# A nanobody against a CBS domain-containing protein

The target was a CBS domain-containing protein from Nitrososphaerota, possibly represented here by only part of its chain. The site lay along a group of β-strands and the helices and loops beside them.

Target sequence: MAAGVVRDIMTKQIVMIDHDKSALEAAGIMAEKGISSVFVVRNGDPVGIVSERDFIKKICAKELPIAQVKIGDIMSKILTTADPEMPIEVAVQRMVNHKIRRLPIMEDGKLVGIITVTDLARHLRTTLLLEGALSDFSNIDDVFTTMDQDDKH

Starting nanobody: EVQLVESGGGLVQPGGSLRLSCAASGFTVSSAIMSWVRQAPGKGLEWIGEISIGGSLKYNPSLKSLVTISRDNSKNTLYLQMNSLRAEDTATYYCTAIEFLGPGPGIYVEYWGQGTTVTVSS

Structure prediction before any mutation:
Amino acid sequence: MAAGVVRDIMTKQIVMIDHDKSALEAAGIMAEKGISSVFVVRNGDPVGIVSERDFIKKICAKELPIAQVKIGDIMSKILTTADPEMPIEVAVQRMVNHKIRRLPIMEDGKLVGIITVTDLARHLRTTLLLEGALSDFSNIDDVFTTMDQDDKH
Amino acid sequence: EVQLVESGGGLVQPGGSLRLSCAASGFTVSSAIMSWVRQAPGKGLEWIGEISIGGSLKYNPSLKSLVTISRDNSKNTLYLQMNSLRAEDTATYYCTAIEFLGPGPGIYVEYWGQGTTVTVSS
């Protein structure tokens, strides 16, 4: 069996918000869709990610009026990505090394997906069920460590 | 769950014609901007064209005479008709969609298909 690649498990449904939209608009969509992060775009190019933690740290704790805060001013820049043909094990190691819970998947400058620790856990669970207890457990500790760390992008 | 599944790729002779299909599920194709994009081996992504929510078409000017985009709302499917194919049209062809989530264009979801490969060779 060929080794699995990022494209096989990545989430292809990516919510994007233009950088000059308010943080209030972003929070509204995140609450409505039940999602914990969104991608920020500028002129159509993905430039950052905003998580629920960013709202707490950069707006709530600073007592800023959320409707007047631009989402681009509180985003974290995208610094680490992977491509869709990257082996899943390599992508997991990259997430561990960079202490990130969300890995943007880029193909030729375009954002085509995202891998989250939930995606990895689901893939690992499916692999364990199909192959019994003989799955490669060496990656499980790394995934669970990543799931327990502070939210980073 | 939203899915875009391309089909209709394969081997075709130079000068031939091919129609690619993109079957959508989880949203209505007429409620999104639907596009075709291709990537030749070793090259970057090249935008082919799009059909707007209202049905207006736009094409890459360098490809406009070679391609026709259409959609069939009853089958929830986007099509790409390609004619007079050349070796340089060998590529993986992707279907994409943009669905807007709020008033205006600044909040959206972008979907990508897995691609279908077209090889133009004798």

All structures and all changes in binding were computed, and none was measured. Residues are numbered sequentially along each chain, without an antibody numbering scheme.

In the starting model, the binder's CDR3 loop ran alongside a target strand, with Gly106, Tyr108 and Glu110 forming backbone hydrogen bonds to target Asp18, Met16 and Ile14, respectively. Framework residues added contacts nearby. Each mutant was made from, and compared with, the best design so far, called the incumbent.

## 1. Ile107→Arg

With Ile107→Arg, the binder was predicted to bind less tightly. Ile107, in CDR3, had rested against target Ile17, Lys21 and Ile29, whereas the mutant could not be placed reliably. A positive charge probably suited neither the hydrophobic isoleucines nor the lysine.

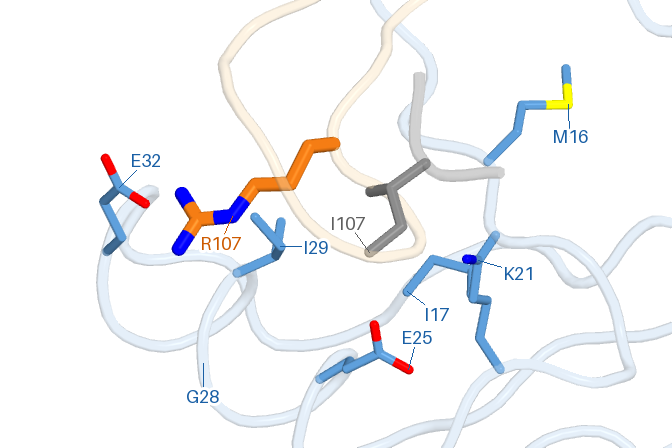
Ile107→Arg overlaid on the incumbent's pose, with the old side chain gray, the new one orange and target residues, including Ile17, Lys21 and Ile29, blue. Each close-up shows one of several predicted models, with close polar atoms joined by dashes; the text follows the consensus of the predictions, so the two can differ.

## 2. Ile107→Tyr and Glu110→Leu

Computed binding strength for the Ile107→Tyr, Glu110→Leu mutant was lower than for the incumbent, and no dependable pose emerged. A broad ring may have fitted poorly between target Ile17 and Ile29, while leucine could in principle have kept the backbone bond to target Ile14. This mutant did not separate the two effects.

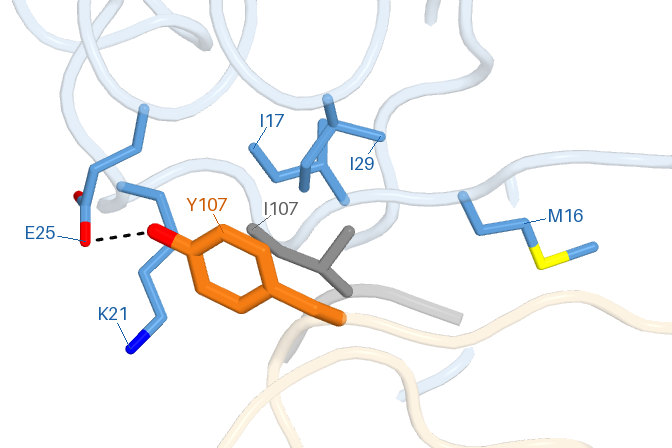
Ile107→Tyr beside target Ile17, Lys21 and Ile29.

## 3. Ile33→Thr and Glu110→Tyr

In terms of predicted binding, Ile33→Thr with Glu110→Tyr left the binder on par with the incumbent, which was retained. Binder position 33, in CDR1, made no lasting contact with either side chain. Tyr110 kept the backbone bond to target Ile14 and leaned on target Met16. Elsewhere, binder Trp112 gained a backbone bond to target Lys12 and binder Leu101 lost target Val15, changes that may have balanced.

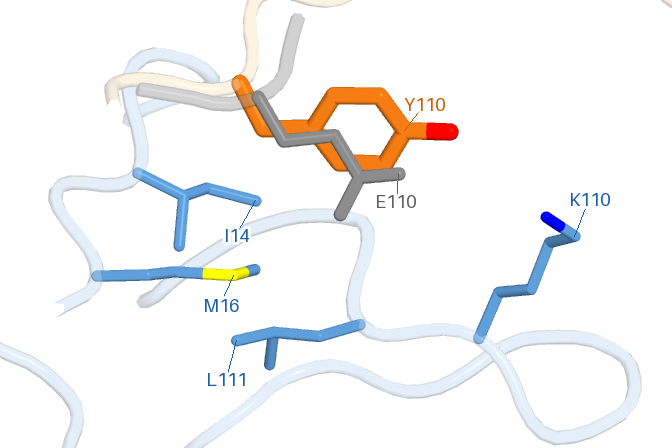
Glu110→Tyr among target Ile14, Met16, Lys110 and Leu111.

## 4. Tyr108→Met

Set against the incumbent, the Tyr108→Met mutant was the weaker predicted binder. Besides pairing through its backbone, this CDR3 tyrosine had lain against target Met16 and Val41. The mutant's placement was uncertain, suggesting that a flexible chain was a poor substitute for the flat phenolic ring.

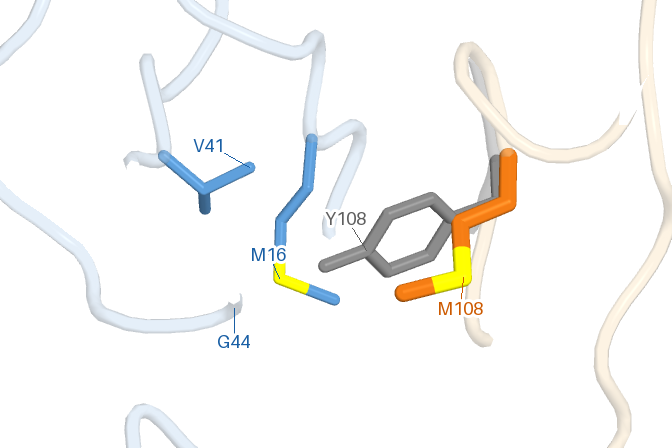
Tyr108→Met near target Met16, Val41 and Gly44.

## 5. Ile53→Gln

When Ile53→Gln was introduced, the computed verdict was essentially no change in binding, and the incumbent stayed. Neither residue at this CDR2 position engaged the target steadily. Hydrogen bonds from binder Leu45 to target Asp108 and from binder Glu110 to target Ile14 dropped out of the model without evident cost.

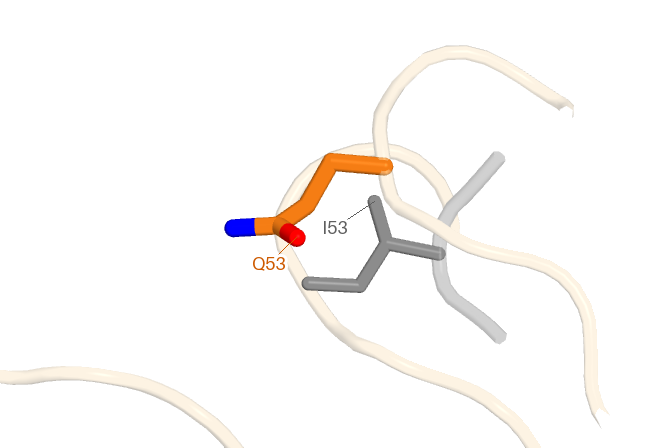
Ile53→Gln, with no target residue close enough to draw.

## 6. Val109→Leu

With Val109→Leu, the binder was expected to hold the target less tightly. Val109, in CDR3, had sat against target Ile14 and Val15, and the mutant had no convincing pose. Leucine is longer and lacks valine's strand-favoring β-branch, so either crowding or a less settled backbone could have been responsible.

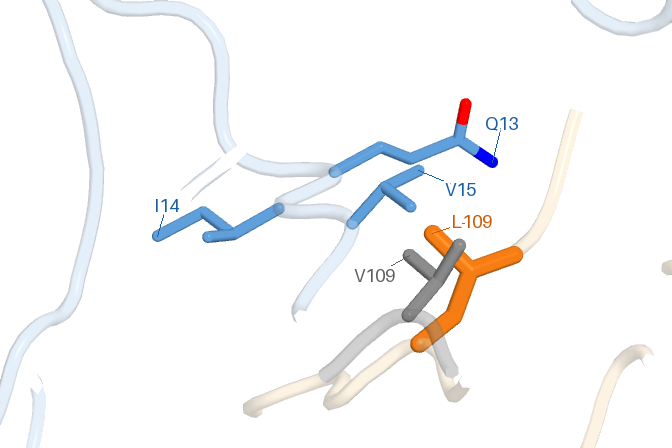
Val109→Leu beside target Gln13, Ile14 and Val15.

## 7. Gly106→Tyr and Ile107→Met

Modelled binding strength for the Gly106→Tyr, Ile107→Met mutant fell below the incumbent's. The original pair had supplied the backbone bond to target Asp18 and the packing around target Ile17, but the new contacts could not be established. Losing glycine's conformational freedom, isoleucine's compact shape or both may have disturbed this end of the pairing.

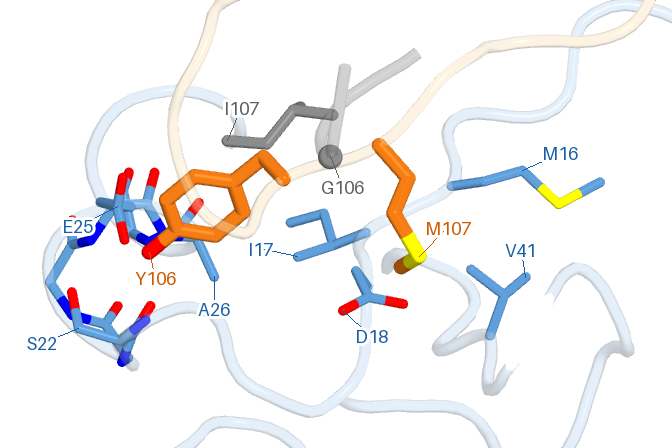
Gly106→Tyr and Ile107→Met overlaid on the incumbent's pose near target Ile17, Asp18 and Glu25.

## 8. Tyr108→Phe and Tyr111→Glu

For predicted binding, Tyr108→Phe with Tyr111→Glu made the binder inferior to the incumbent, and its position on the target was unresolved. The first mutation removed a hydroxyl from the ring lying on target Met16 and Val41. The second replaced the CDR3 ring touching target Gln13 with an acid. Either could have caused the decline.

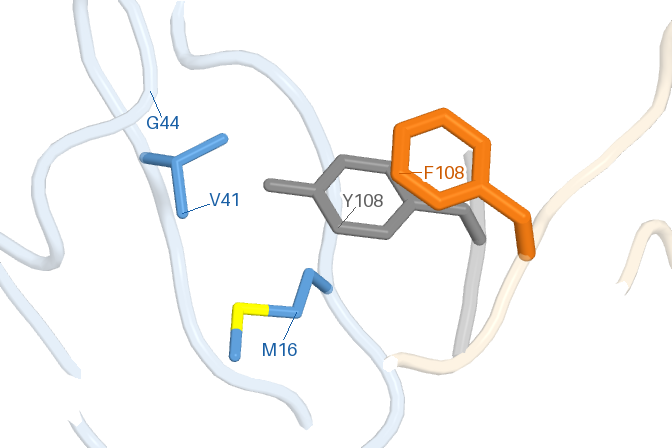
Tyr108→Phe overlaid on the incumbent's pose near target Met16, Val41 and Gly44.

## 9. Tyr108→Leu

Between the Tyr108→Leu mutant and the incumbent, the mutant was computed to bind more weakly. It yielded no trustworthy complex. As with methionine, hydrophobicity alone seemed insufficient to replace tyrosine against target Met16 and Val41.

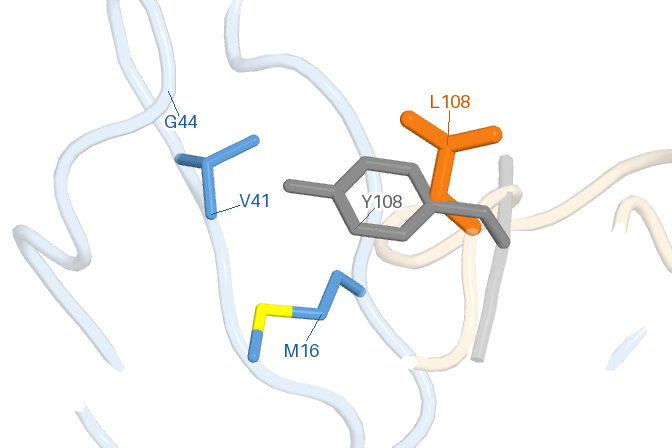
Tyr108→Leu overlaid on the incumbent's pose beside target Met16, Val41 and Gly44.

## 10. Ile53→Thr

Introducing Ile53→Thr brought no appreciable change in predicted binding, so the starting design remained the incumbent. Threonine, like isoleucine, found no steady partner on the target, and the same hydrogen bonds lapsed as in mutant 5.

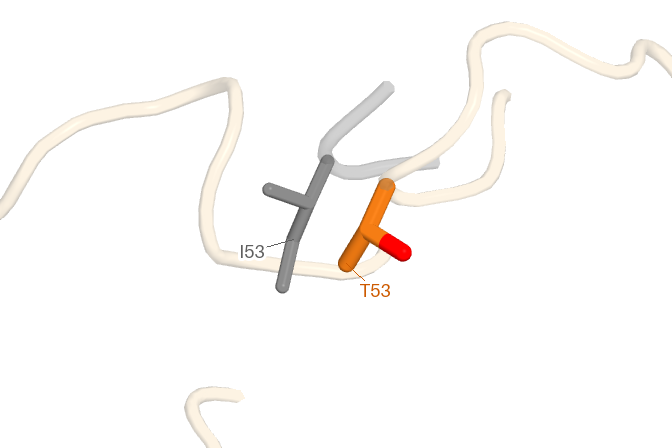
Ile53→Thr, with no target residue within drawing range.

## 11. Leu101→Val and Glu110→Asp

With Leu101→Val and Glu110→Asp, the binder was predicted to bind less tightly, and its pose became doubtful. Both mutations shortened CDR3 side chains. Valine may have failed to span target Val15, Ile29 and Lys33 as leucine had, while aspartate, a poor strand former, may have strained the pairing with target Ile14.

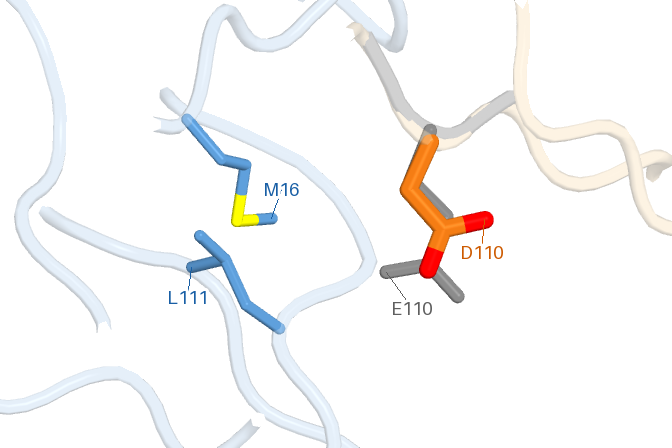
Glu110→Asp overlaid on the incumbent's pose near target Met16 and Leu111.

## 12. Ile33→Thr and Tyr111→Arg

Predicted binding strength for the Ile33→Thr, Tyr111→Arg mutant was higher than for the incumbent, and both mutations were carried forward. Thr33 made no persistent contact. Where Tyr111 had only touched target Gln13, Arg111 also hydrogen-bonded to it, a natural role for a long side chain rich in donors. As in mutant 3, binder Trp112 gained a backbone bond to target Lys12 and binder Leu101 left target Val15.

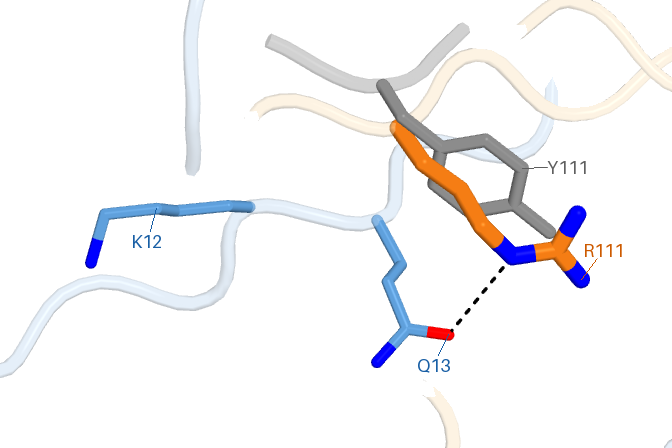
Tyr111→Arg beside target Lys12 and Gln13.

## 13. Arg111→Tyr

In terms of computed binding, the reversion Arg111→Tyr made the binder inferior to the new incumbent. Tyrosine still touched target Gln13 but formed no hydrogen bond to it. Binder Leu101 regained target Val15, while binder Val2 lost its packing against target Gln13, and binder Gln39 and Trp112 lost bonds to target Glu107 and Lys12, respectively. Because Thr33 remained, the comparison pointed to arginine as the source of the preceding gain.

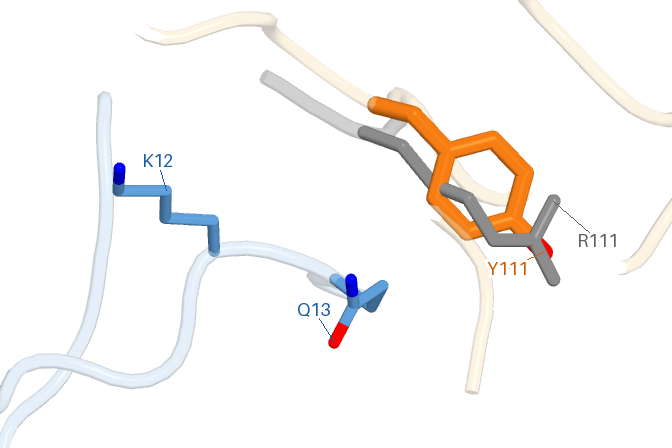
Arg111→Tyr beside target Lys12 and Gln13.

## 14. Glu110→Leu

Set against the incumbent, the Glu110→Leu mutant was the tighter predicted binder and replaced it. In the outgoing design, the glutamate had touched target Met16 and formed a salt bridge with target Lys110. Leucine gave up both but kept the backbone bond to target Ile14.

Binder Gln39 gained packing against target Glu107, and binder Trp112 exchanged its contact with target Lys110 for a hydrogen bond to the backbone of target Leu111. Binder Val109 lost target Val15, and binder Arg111 lost its hydrogen bond to target Gln13. These mixed changes did not clearly explain the gain, although leucine may have been cheaper to bury than a carboxylate. In hindsight, Ile107→Tyr was the likelier liability in mutant 2.

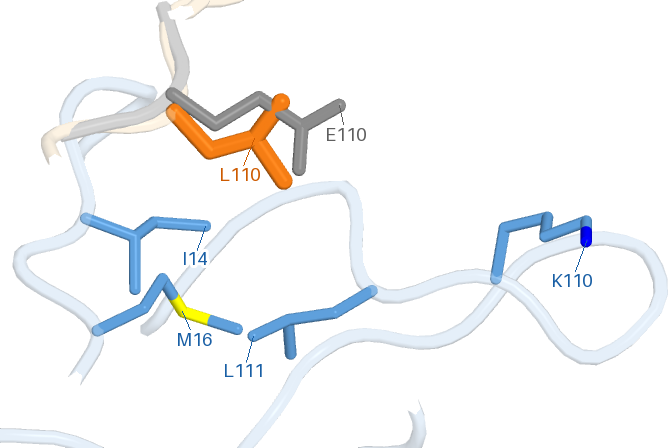
Glu110→Leu among target Ile14, Met16, Lys110 and Leu111.

## 15. Thr28→Ser and Ile53→Thr

When Thr28→Ser and Ile53→Thr were introduced, the computed verdict was improved binding, and this mutant became the incumbent. Neither position, in CDR1 and CDR2 respectively, held a steady contact before or after, and binder Leu101 lost touch with target Ile29. The contacts therefore offered no explanation. Ile53→Thr alone had been neutral, but in a different background, so neither mutation could be credited.

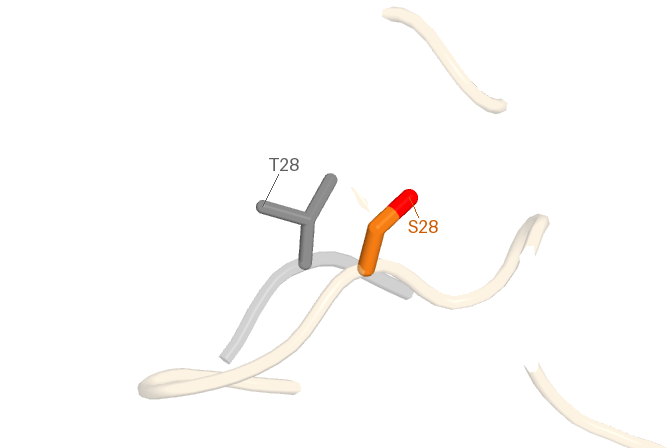
Thr28→Ser, with no target residue near enough to show.

## 16. Pro105→Ser and Arg111→Tyr

With Pro105→Ser and Arg111→Tyr, the binder was predicted to bind far less tightly. Position 105, in CDR3, had no stable target contact in either form, and tyrosine met target Gln13 as arginine had. Binder Leu101, Val109 and Leu110 even gained packing against target Ile29, Val15 and Ile14, respectively. The contacts did not account for so large a loss, though removing proline may have loosened the loop.

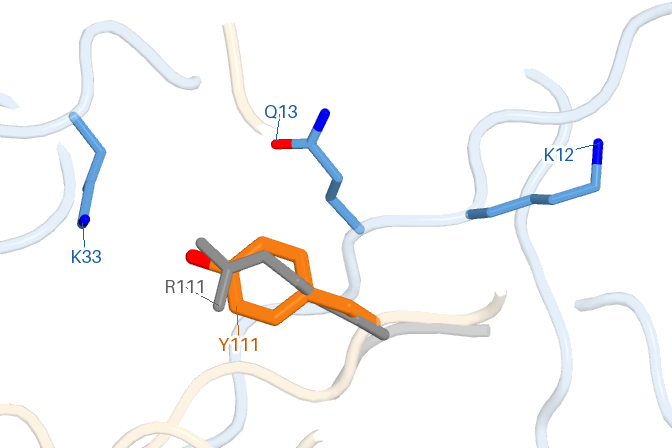
Arg111→Tyr with target Lys12, Gln13 and Lys33.

## 17. Tyr108→Ile and Arg111→Thr

Computed binding strength for the Tyr108→Ile, Arg111→Thr mutant was far lower than for the incumbent. Ile108 preserved the backbone bond and packing with target Met16, but the short Thr111 only grazed target Lys12 and Gln13. Binder Leu110 gained packing against target Ile14 and Met16, while binder Leu45, Leu101 and Ile107 lost target Lys110, Lys33 and Lys21, respectively. Losing the ring and losing arginine's reach could both have contributed.

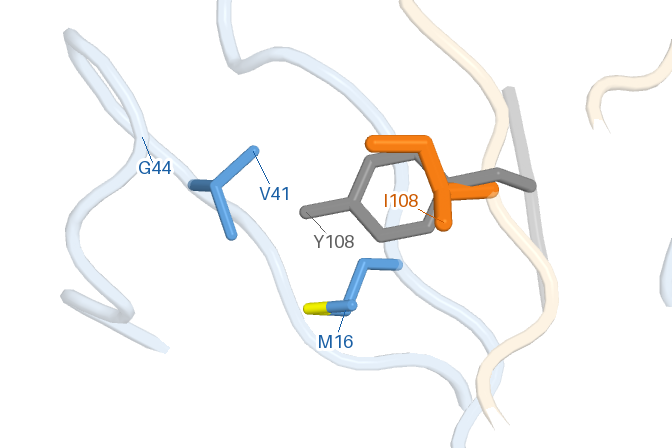
Tyr108→Ile near target Met16, Val41 and Gly44.

## 18. Arg111→Tyr

For predicted binding, Arg111→Tyr alone left the binder inferior to the incumbent. Both side chains touched target Gln13, and the added packing seen in mutant 16 reappeared. Arginine was thus preferred even without its hydrogen bond, for reasons the contacts did not reveal. The loss was smaller than in mutant 16, suggesting that Pro105→Ser had carried a cost of its own.

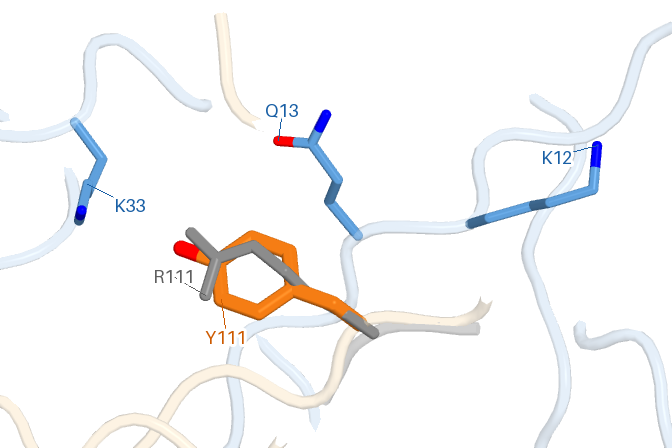
Arg111→Tyr near target Lys12, Gln13 and Lys33.

## The resulting design

Mutant 15 was the best design overall and was predicted to bind far better than the starting nanobody, with a confidently modelled interface. It carried Thr28→Ser, Ile33→Thr, Ile53→Thr, Glu110→Leu and Tyr111→Arg.

Final sequence: EVQLVESGGGLVQPGGSLRLSCAASGFSVSSATMSWVRQAPGKGLEWIGEISTGGSLKYNPSLKSLVTISRDNSKNTLYLQMNSLRAEDTATYYCTAIEFLGPGPGIYVLRWGQGTTVTVSS

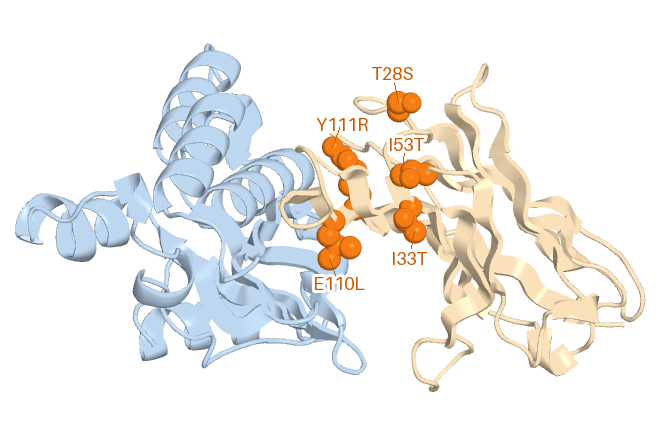
The final complex, with the target pale blue, the binder pale orange and the side chains that differ from the start as orange spheres.

## What this target wanted from a binder

The predictions favored a CDR3 that paired with the target's strand, with binder Gly106, Tyr108, Leu110 and the adjoining framework Trp112 bonded backbone to backbone with target Asp18, Met16, Ile14 and Lys12. Binder Leu101 rested on target Lys33, while framework Gln39, Leu45 and Tyr94 extended the interface to target Glu107, Asp108 and Arg7.

Among binder side chains, they favored compact, β-branched hydrophobes at 107 and 109 (isoleucine and valine), tyrosine at 108 against target Met16, leucine over an acid at 110, and the long, basic arginine at 111 beside target Gln13. Pro105 appeared worth keeping, as did Gly106 and Leu101, although none of the three was changed alone. Positions 28, 33 and 53 accepted small polar residues.

The predictions argued against arginine at 107, aliphatic replacements at 108, a longer side chain at 109 and tyrosine at 111. Added contacts alone were a poor guide, since some mutants gained packing while their predicted binding weakened.